# A minibinder against a putative pre-16S rRNA nuclease

## The starting design

The starting design was an 81-residue helical minibinder directed at a putative pre-16S rRNA nuclease from a Planctomycetota bacterium. All structures and binding effects described here were computed, and none was measured.

Target sequence, possibly one domain of the protein: MKGRVLGIDYGDKRIGLALTDPMRIIASPFRVIHRTELEADLDVLAEIIREEDVVELVMGEPRNTDGTVGPMVERVRRFAAKLVERCPLPLHWVDETYTSLEADQLLRQAHKDWRKRKAKIDMVAAQVILRSFLENS

Starting binder: SLERNLRLLREVLRKLRKILKELKKRERTEDVIAMIIIVEIFIERAKKVYNIAPKLTESQFKILYKMLLDGIKMGEDFLKQ

Two binder helices formed the interface. Helix 2 laid I37, I38, I41 and F42 across a largely nonpolar target surface that included P29, L106, L107 and V124. Helix 3 set I63, L64 and M67 against the target loop around D21 to I26. Each candidate carried two binder mutations and was compared with the best design so far, initially the starting design.

## Helix 3 and the target loop

Candidate 1 was R28M/M67Q. R28, in a binder loop, only grazed target H111, while M67 rested on target T20 and D21. The pair was predicted to diminish binding and was dropped. M28 contacted target H111 and made a backbone hydrogen bond to R117, and Q67 hydrogen-bonded to target S28 and the backbone of L19 and D21. Burying an amide costs it its bonds to water, which may have outweighed these gains.

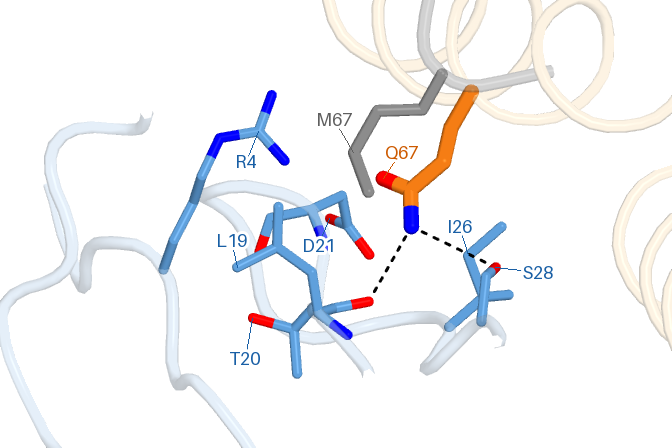
M67Q beside target L19, D21 and S28, with the old side chain in gray, the new one in orange and target residues in blue. These views use one predicted model apiece and draw its polar contacts as dashes; the text counts only contacts that most of the models share.

Candidate 2, I63M/L64F, changed neighbors on helix 3. I63 had touched target M1, P22 and M23, and L64 had nestled among target D21, M23, I25 and I26. Predicted binding fell sharply, and no reliable complex emerged. A rigid phenyl ring may not have fitted the leucine's space.

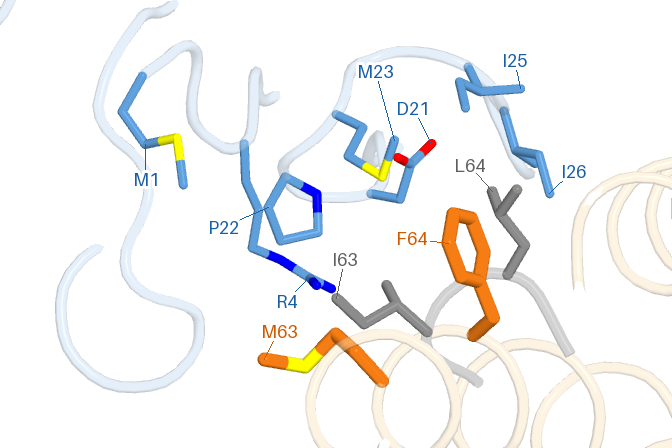
I63M/L64F with target P22, M23, I25 and I26.

In candidate 3, L64A/L68Y, the same leucine shrank, while L68, which just brushed target I26, grew. This was expected to hurt badly, and the binder's placement became uncertain. Alanine would leave much of the loop's nonpolar surface uncovered, though the tyrosine could also have contributed.

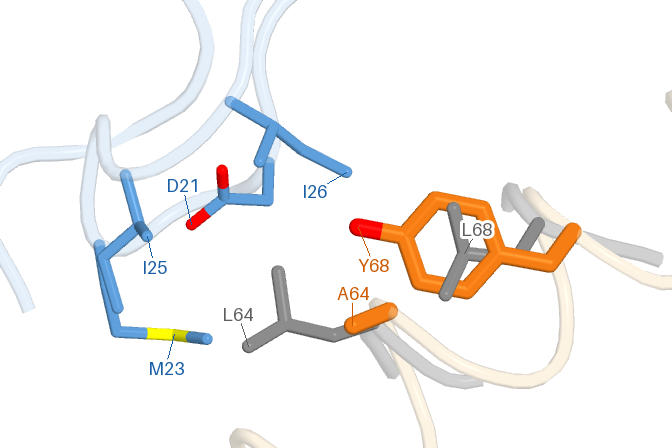
L64A/L68Y laid onto the earlier pose, near target M23, I25 and I26.

## Helix 2 and the target helices

Candidate 4 was A34L/I41R. A34 had touched target K120, and I41 had lain against target P29, V124 and Q127. Predicted binding was about the same, so neither mutation was kept. The binder shifted, bringing L34 onto target I121 and V124 and R41 against target R131. Extra nonpolar contact may have offset the repulsion between the arginines.

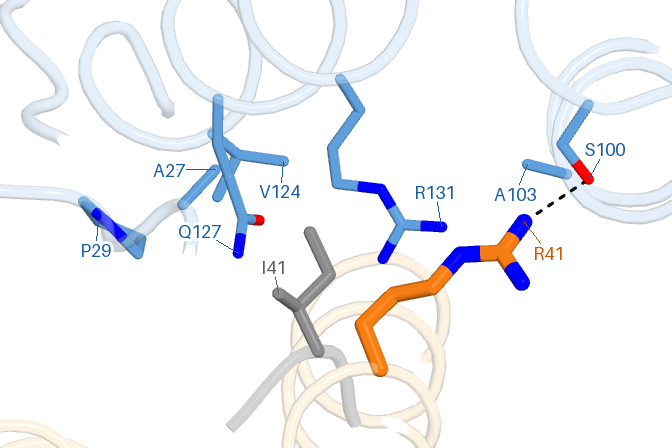
I41R among target P29, V124, Q127 and R131.

Candidate 5, E30D/I33V, shortened two side chains early in helix 2. E30 had hydrogen-bonded to the backbone of target R117, and I33 had touched target A110 and H111. The pair was expected to make little difference and was set aside. D30 bonded to target H111 instead and V33 retained target A110, suggesting an adaptable edge.

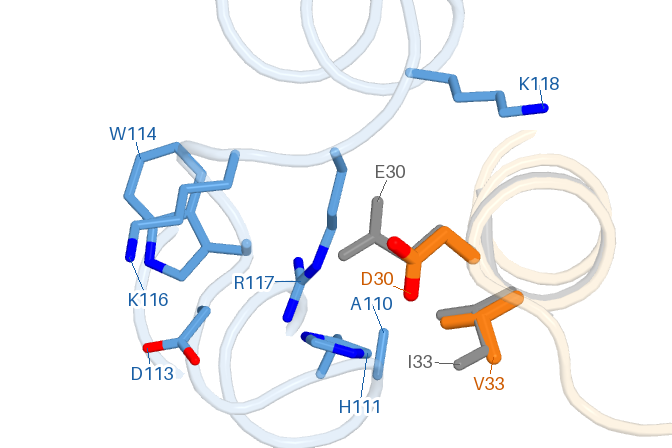
E30D/I33V near target A110, H111 and R117.

Candidate 6 combined I37L/F42W. I37 had contacted target L106, L107, A110 and V124, while F42 covered S28 and P29 on a target strand. Binding was predicted to hold steady, and the starting design stayed. L37 kept only target L106, and W42 covered the same strand residues. Both remained large and hydrophobic, which was perhaps enough.

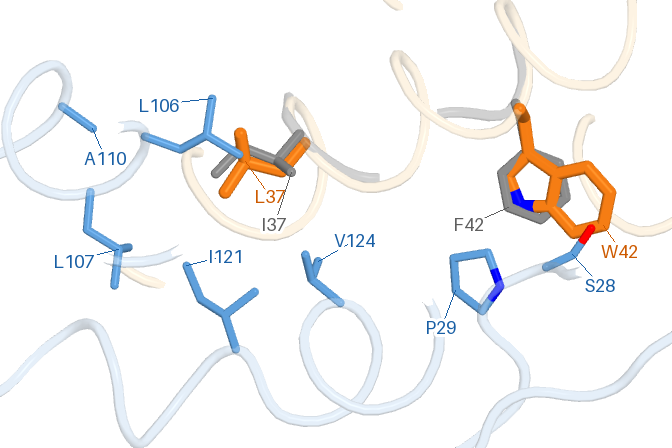
I37L/F42W with target S28, P29, L106 and V124.

Candidate 7, E30D/I33L, returned to the residues facing target R117, A110 and H111. Again the expected effect was negligible, and nothing was adopted. D30 now touched target K118 and L33 reached target L106, further suggesting that this edge could swap partners cheaply.

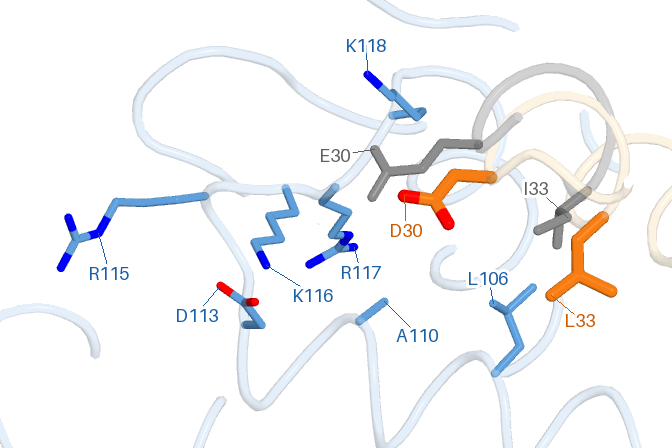
E30D/I33L near target L106, A110, R117 and K118.

## The loop-facing side of helix 3

Candidate 8 was I63M/L64Q, at the two residues flanking target M23. It was predicted to diminish binding greatly and gave no dependable pose. Glutamine is near leucine in size, but its polar tip probably suited target M23, I25 and I26 poorly. I63M was never tested alone, so its share remained unknown.

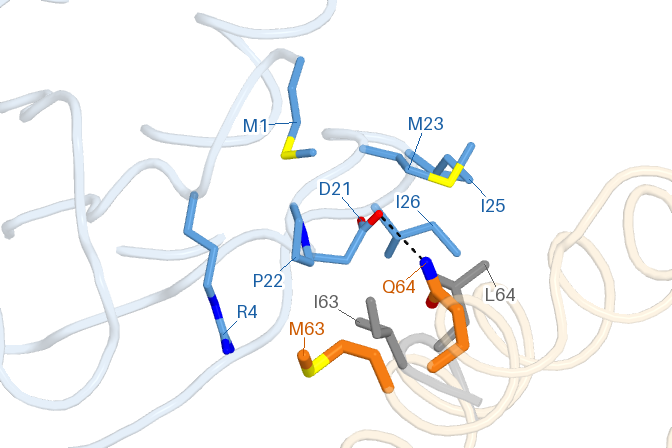
I63M/L64Q beside target D21, M23, I25 and I26.

Candidate 9, L64E/M67E, put acids at two positions that had both touched target D21. A severe loss of binding was predicted, with no convincing placement. The carboxylates would plausibly repel that aspartate and be costly to bury.

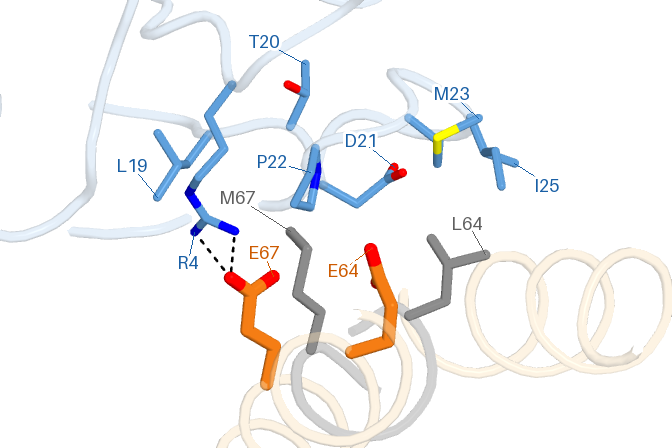
L64E/M67E near target T20, D21, M23 and I25.

Candidate 10, A34S/L68K, replaced the alanine beside target K120 and the leucine at the fringe of target I26. It was expected to hurt greatly, and the binder found no settled position. Such light original contacts did not explain the loss, although lysine may have disturbed the binder's own packing.

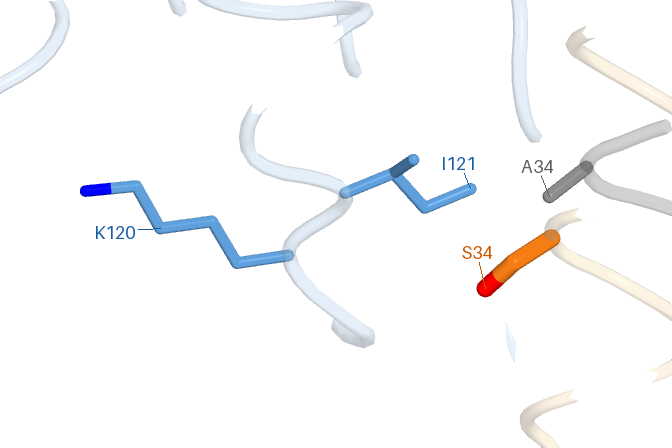
A34S beside target K120 and I121.

## Along helix 2 and across to helix 3

Candidate 11 was I37V/K48N. I37 had reached target L106, L107, A110 and V124, and K48 had hydrogen-bonded to the backbone of target I25. The pair was predicted to diminish binding and was discarded. Its pose was uncertain, but both shorter side chains may have fallen short of their partners.

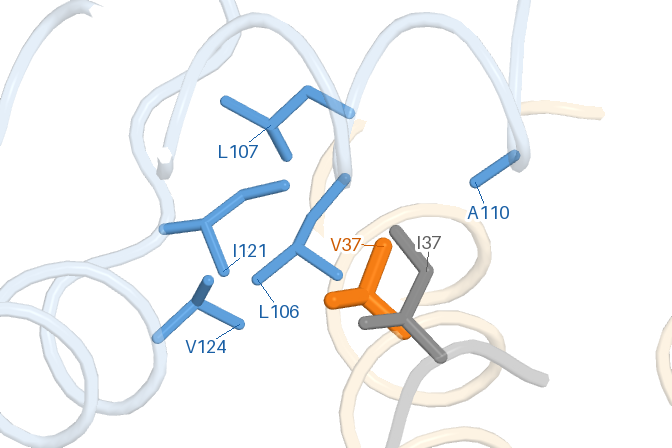
I37V among target L106, L107, A110 and V124.

Candidate 12, A34G/Q60E, removed the methyl group touching target K120 and put a charge on the helix 3 residue touching target M23. This was predicted to boost binding, and it became the best design so far. G34 only skimmed target I121, E60 stayed on target M23, and E30 picked up target A119, while a few nearby contacts disappeared. The contacts offered no clear explanation for the gain.

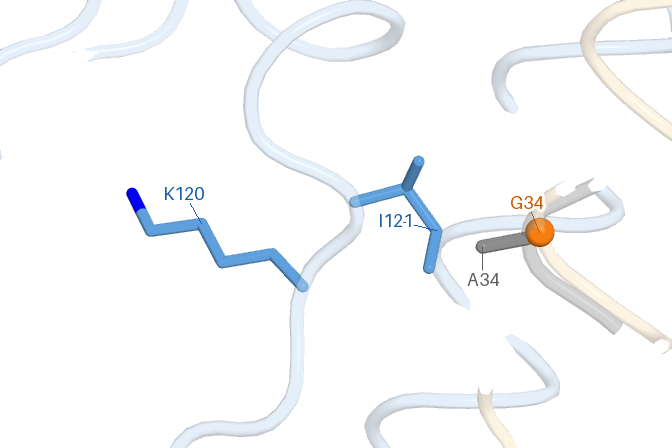
A34G next to target K120 and I121.

Candidate 13 added E30D/F42Y to that design, where E30 touched target A119 and F42 covered target S28 and P29. The mutations were expected to hurt and were not retained. D30 moved to target K118, Y42 kept only target P29, and binder M74 lost target F30. Since E30D had appeared in two neutral candidates, the tyrosine's hydroxyl was the likelier cause, though the background now differed.

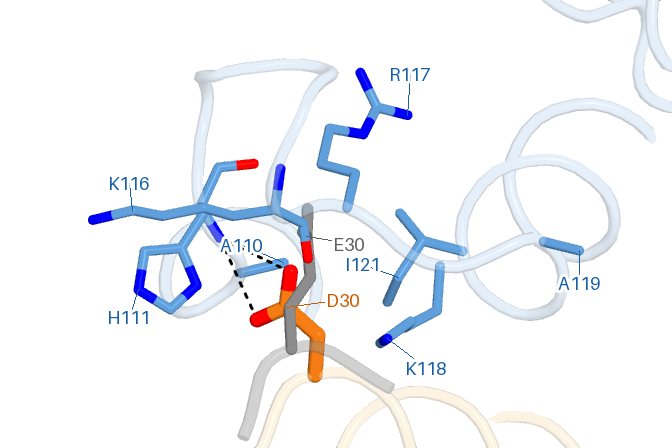
E30D near target R117, K118 and A119.

Candidate 14 was G34E/E60F, changing the glycine close to target I121 and the glutamate on target M23. Predicted binding dropped steeply, and no trustworthy pose remained. E34 may have been repelled by nearby target D122, or the ring may have crowded the target loop.

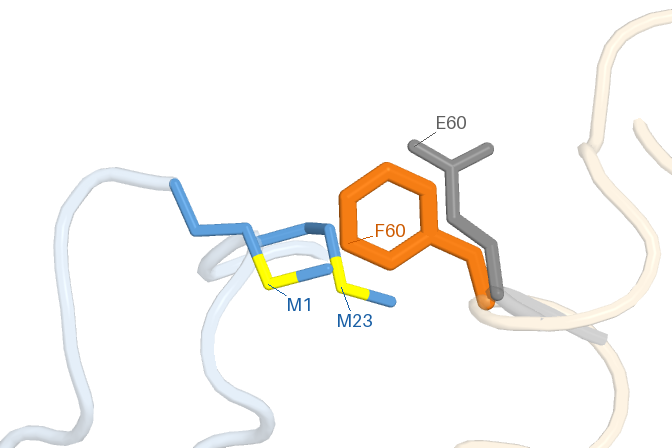
E60F laid onto the earlier pose, beside target M1 and M23.

Candidate 15, G34R/M67T, altered the same glycine near target I121 and the methionine on target T20 and D21. It was predicted to boost binding greatly and became the best design so far, with E60 carried along. R34 formed a salt bridge with target D122 and lay against target V124, while T67 touched target I26. The binder shifted, bringing E30, I37 and I41 onto target L107, D104 and L101, respectively. The charge pair and the compact threonine may together have allowed a better seating, but their effects could not be separated.

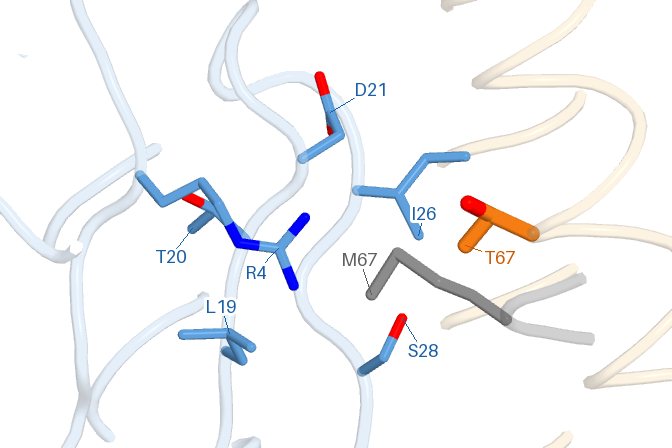
M67T with target T20, D21, I26 and S28.

## The hydrophobic center and its margins

Candidate 16 was K24L/L68Y. K24, on helix 1, had no lasting target contact, while L68 now rested on target I26. The pair was expected to hurt severely and yielded no reliable complex. L68Y had also appeared in candidate 3, suggesting that tyrosine was too bulky here.

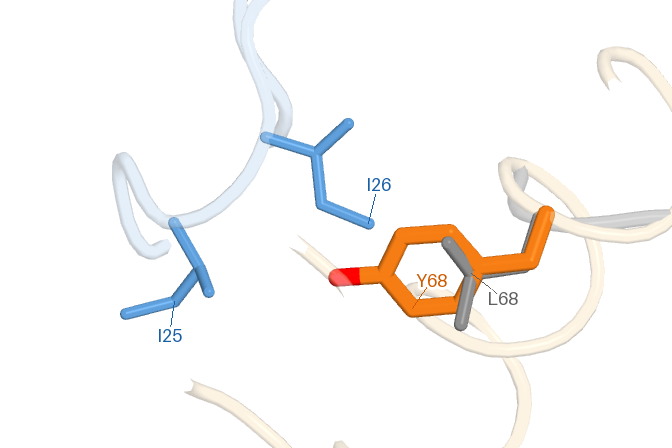
L68Y laid onto the earlier pose, beside target I25 and I26.

Candidate 17, I41L/F42G, changed the middle of helix 2. I41 had sat among target L101, Q127, V128 and R131, and F42 had covered target I26, S28 and P29. A large decline in binding was predicted. The binder moved, L41 met target L106 and V124, G42 made no sustained contact, and R34 lost target V124. New hydrogen bonds from R45 and K48 apparently could not replace the missing ring and the earlier fit.

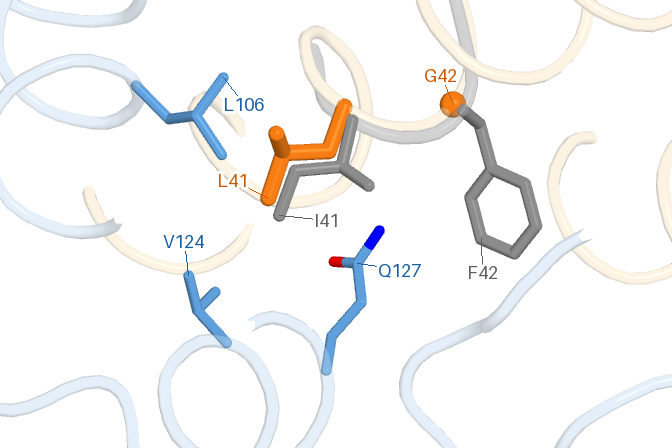
I41L/F42G near target L106, V124 and Q127, with the old binder laid onto the new pose.

Candidate 18, I41L/L64Y, paired that change beside target V128 with a replacement of the leucine among target D21, M23, I25 and I26. It was predicted to diminish binding drastically, leaving the pose unresolved. Like phenylalanine, tyrosine may have overfilled position 64, though I41L could share the blame.

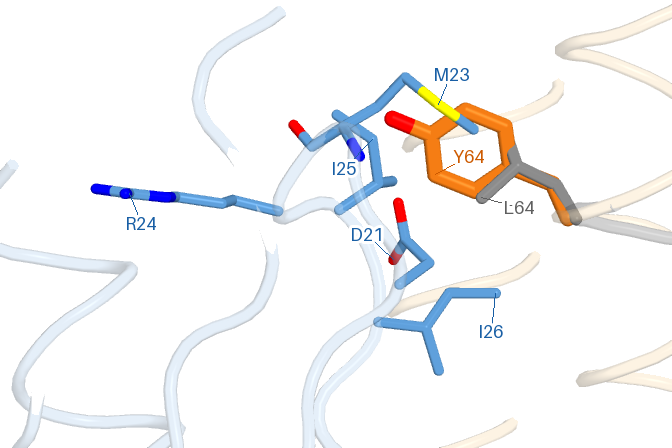
L64Y laid onto the earlier pose, near target D21, M23, I25 and I26.

Candidate 19 was I63F/L64V. I63 now touched only target M23, and L64 still spanned the target loop. These mutations were expected to hurt greatly, and no credible pose was found. Valine is nonpolar but shorter than leucine and less favorable in a helix, and the adjacent ring may have added crowding.

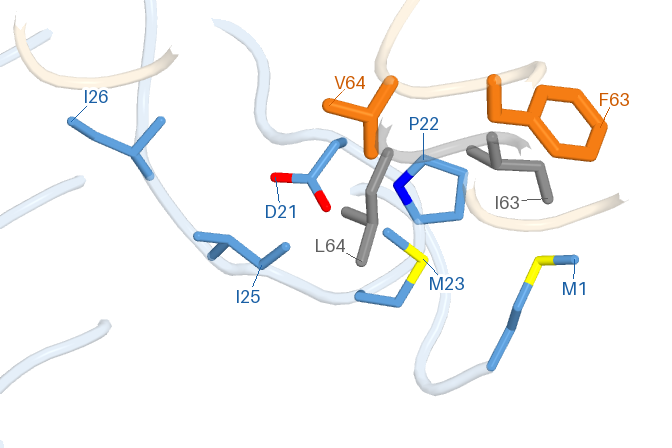
I63F/L64V with target P22, M23, I25 and I26.

## The resulting interface

The best design overall was candidate 15, which differed from the start by A34R/Q60E/M67T. It was predicted to bind far better than the starting design, with a confidently modelled interface.

Final binder: SLERNLRLLREVLRKLRKILKELKKRERTEDVIRMIIIVEIFIERAKKVYNIAPKLTESEFKILYKTLLDGIKMGEDFLKQ

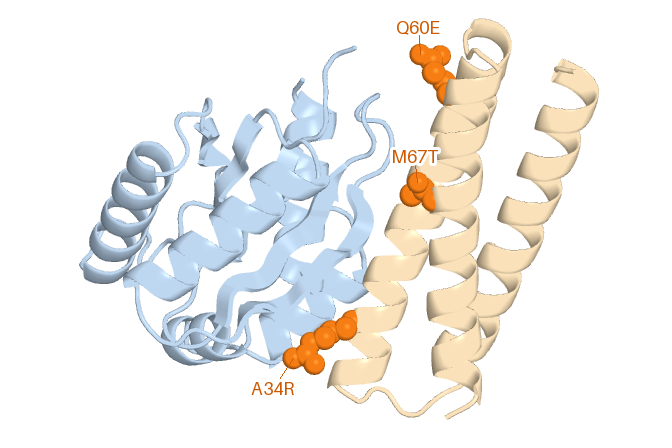
The whole final complex, with the target in pale blue, the binder in pale orange and side chains that differ from the start as orange spheres.

## What this target wants from a binder

The predictions favored leucine at binder position 64, against target M23, I25 and I26. Every candidate that replaced it, whether with a smaller, aromatic or polar residue, fared far worse, although each carried a second mutation. The same caveat applied to L68, where tyrosine and lysine were disfavored. At position 67, threonine belonged to the best design, while glutamine and glutamate appeared only in poorer ones.

On helix 2, the predictions favored a hydrophobic ridge of I37, I38, I41 and F42 over target P29, V124 and their neighbors. Leucine at 37 and tryptophan at 42 were tolerated together, whereas candidates with valine at 37, leucine at 41, or tyrosine or glycine at 42 lost ground. Positions 30 and 33 seemed more forgiving.

Around that ridge, the favored design matched the target's charges, pairing binder R34 with target D122, binder E30 with target K120, and binder E44 with target R131. The predictions argued against acids facing target D21 or D122, and against trading nonpolar packing for extra hydrogen bonds.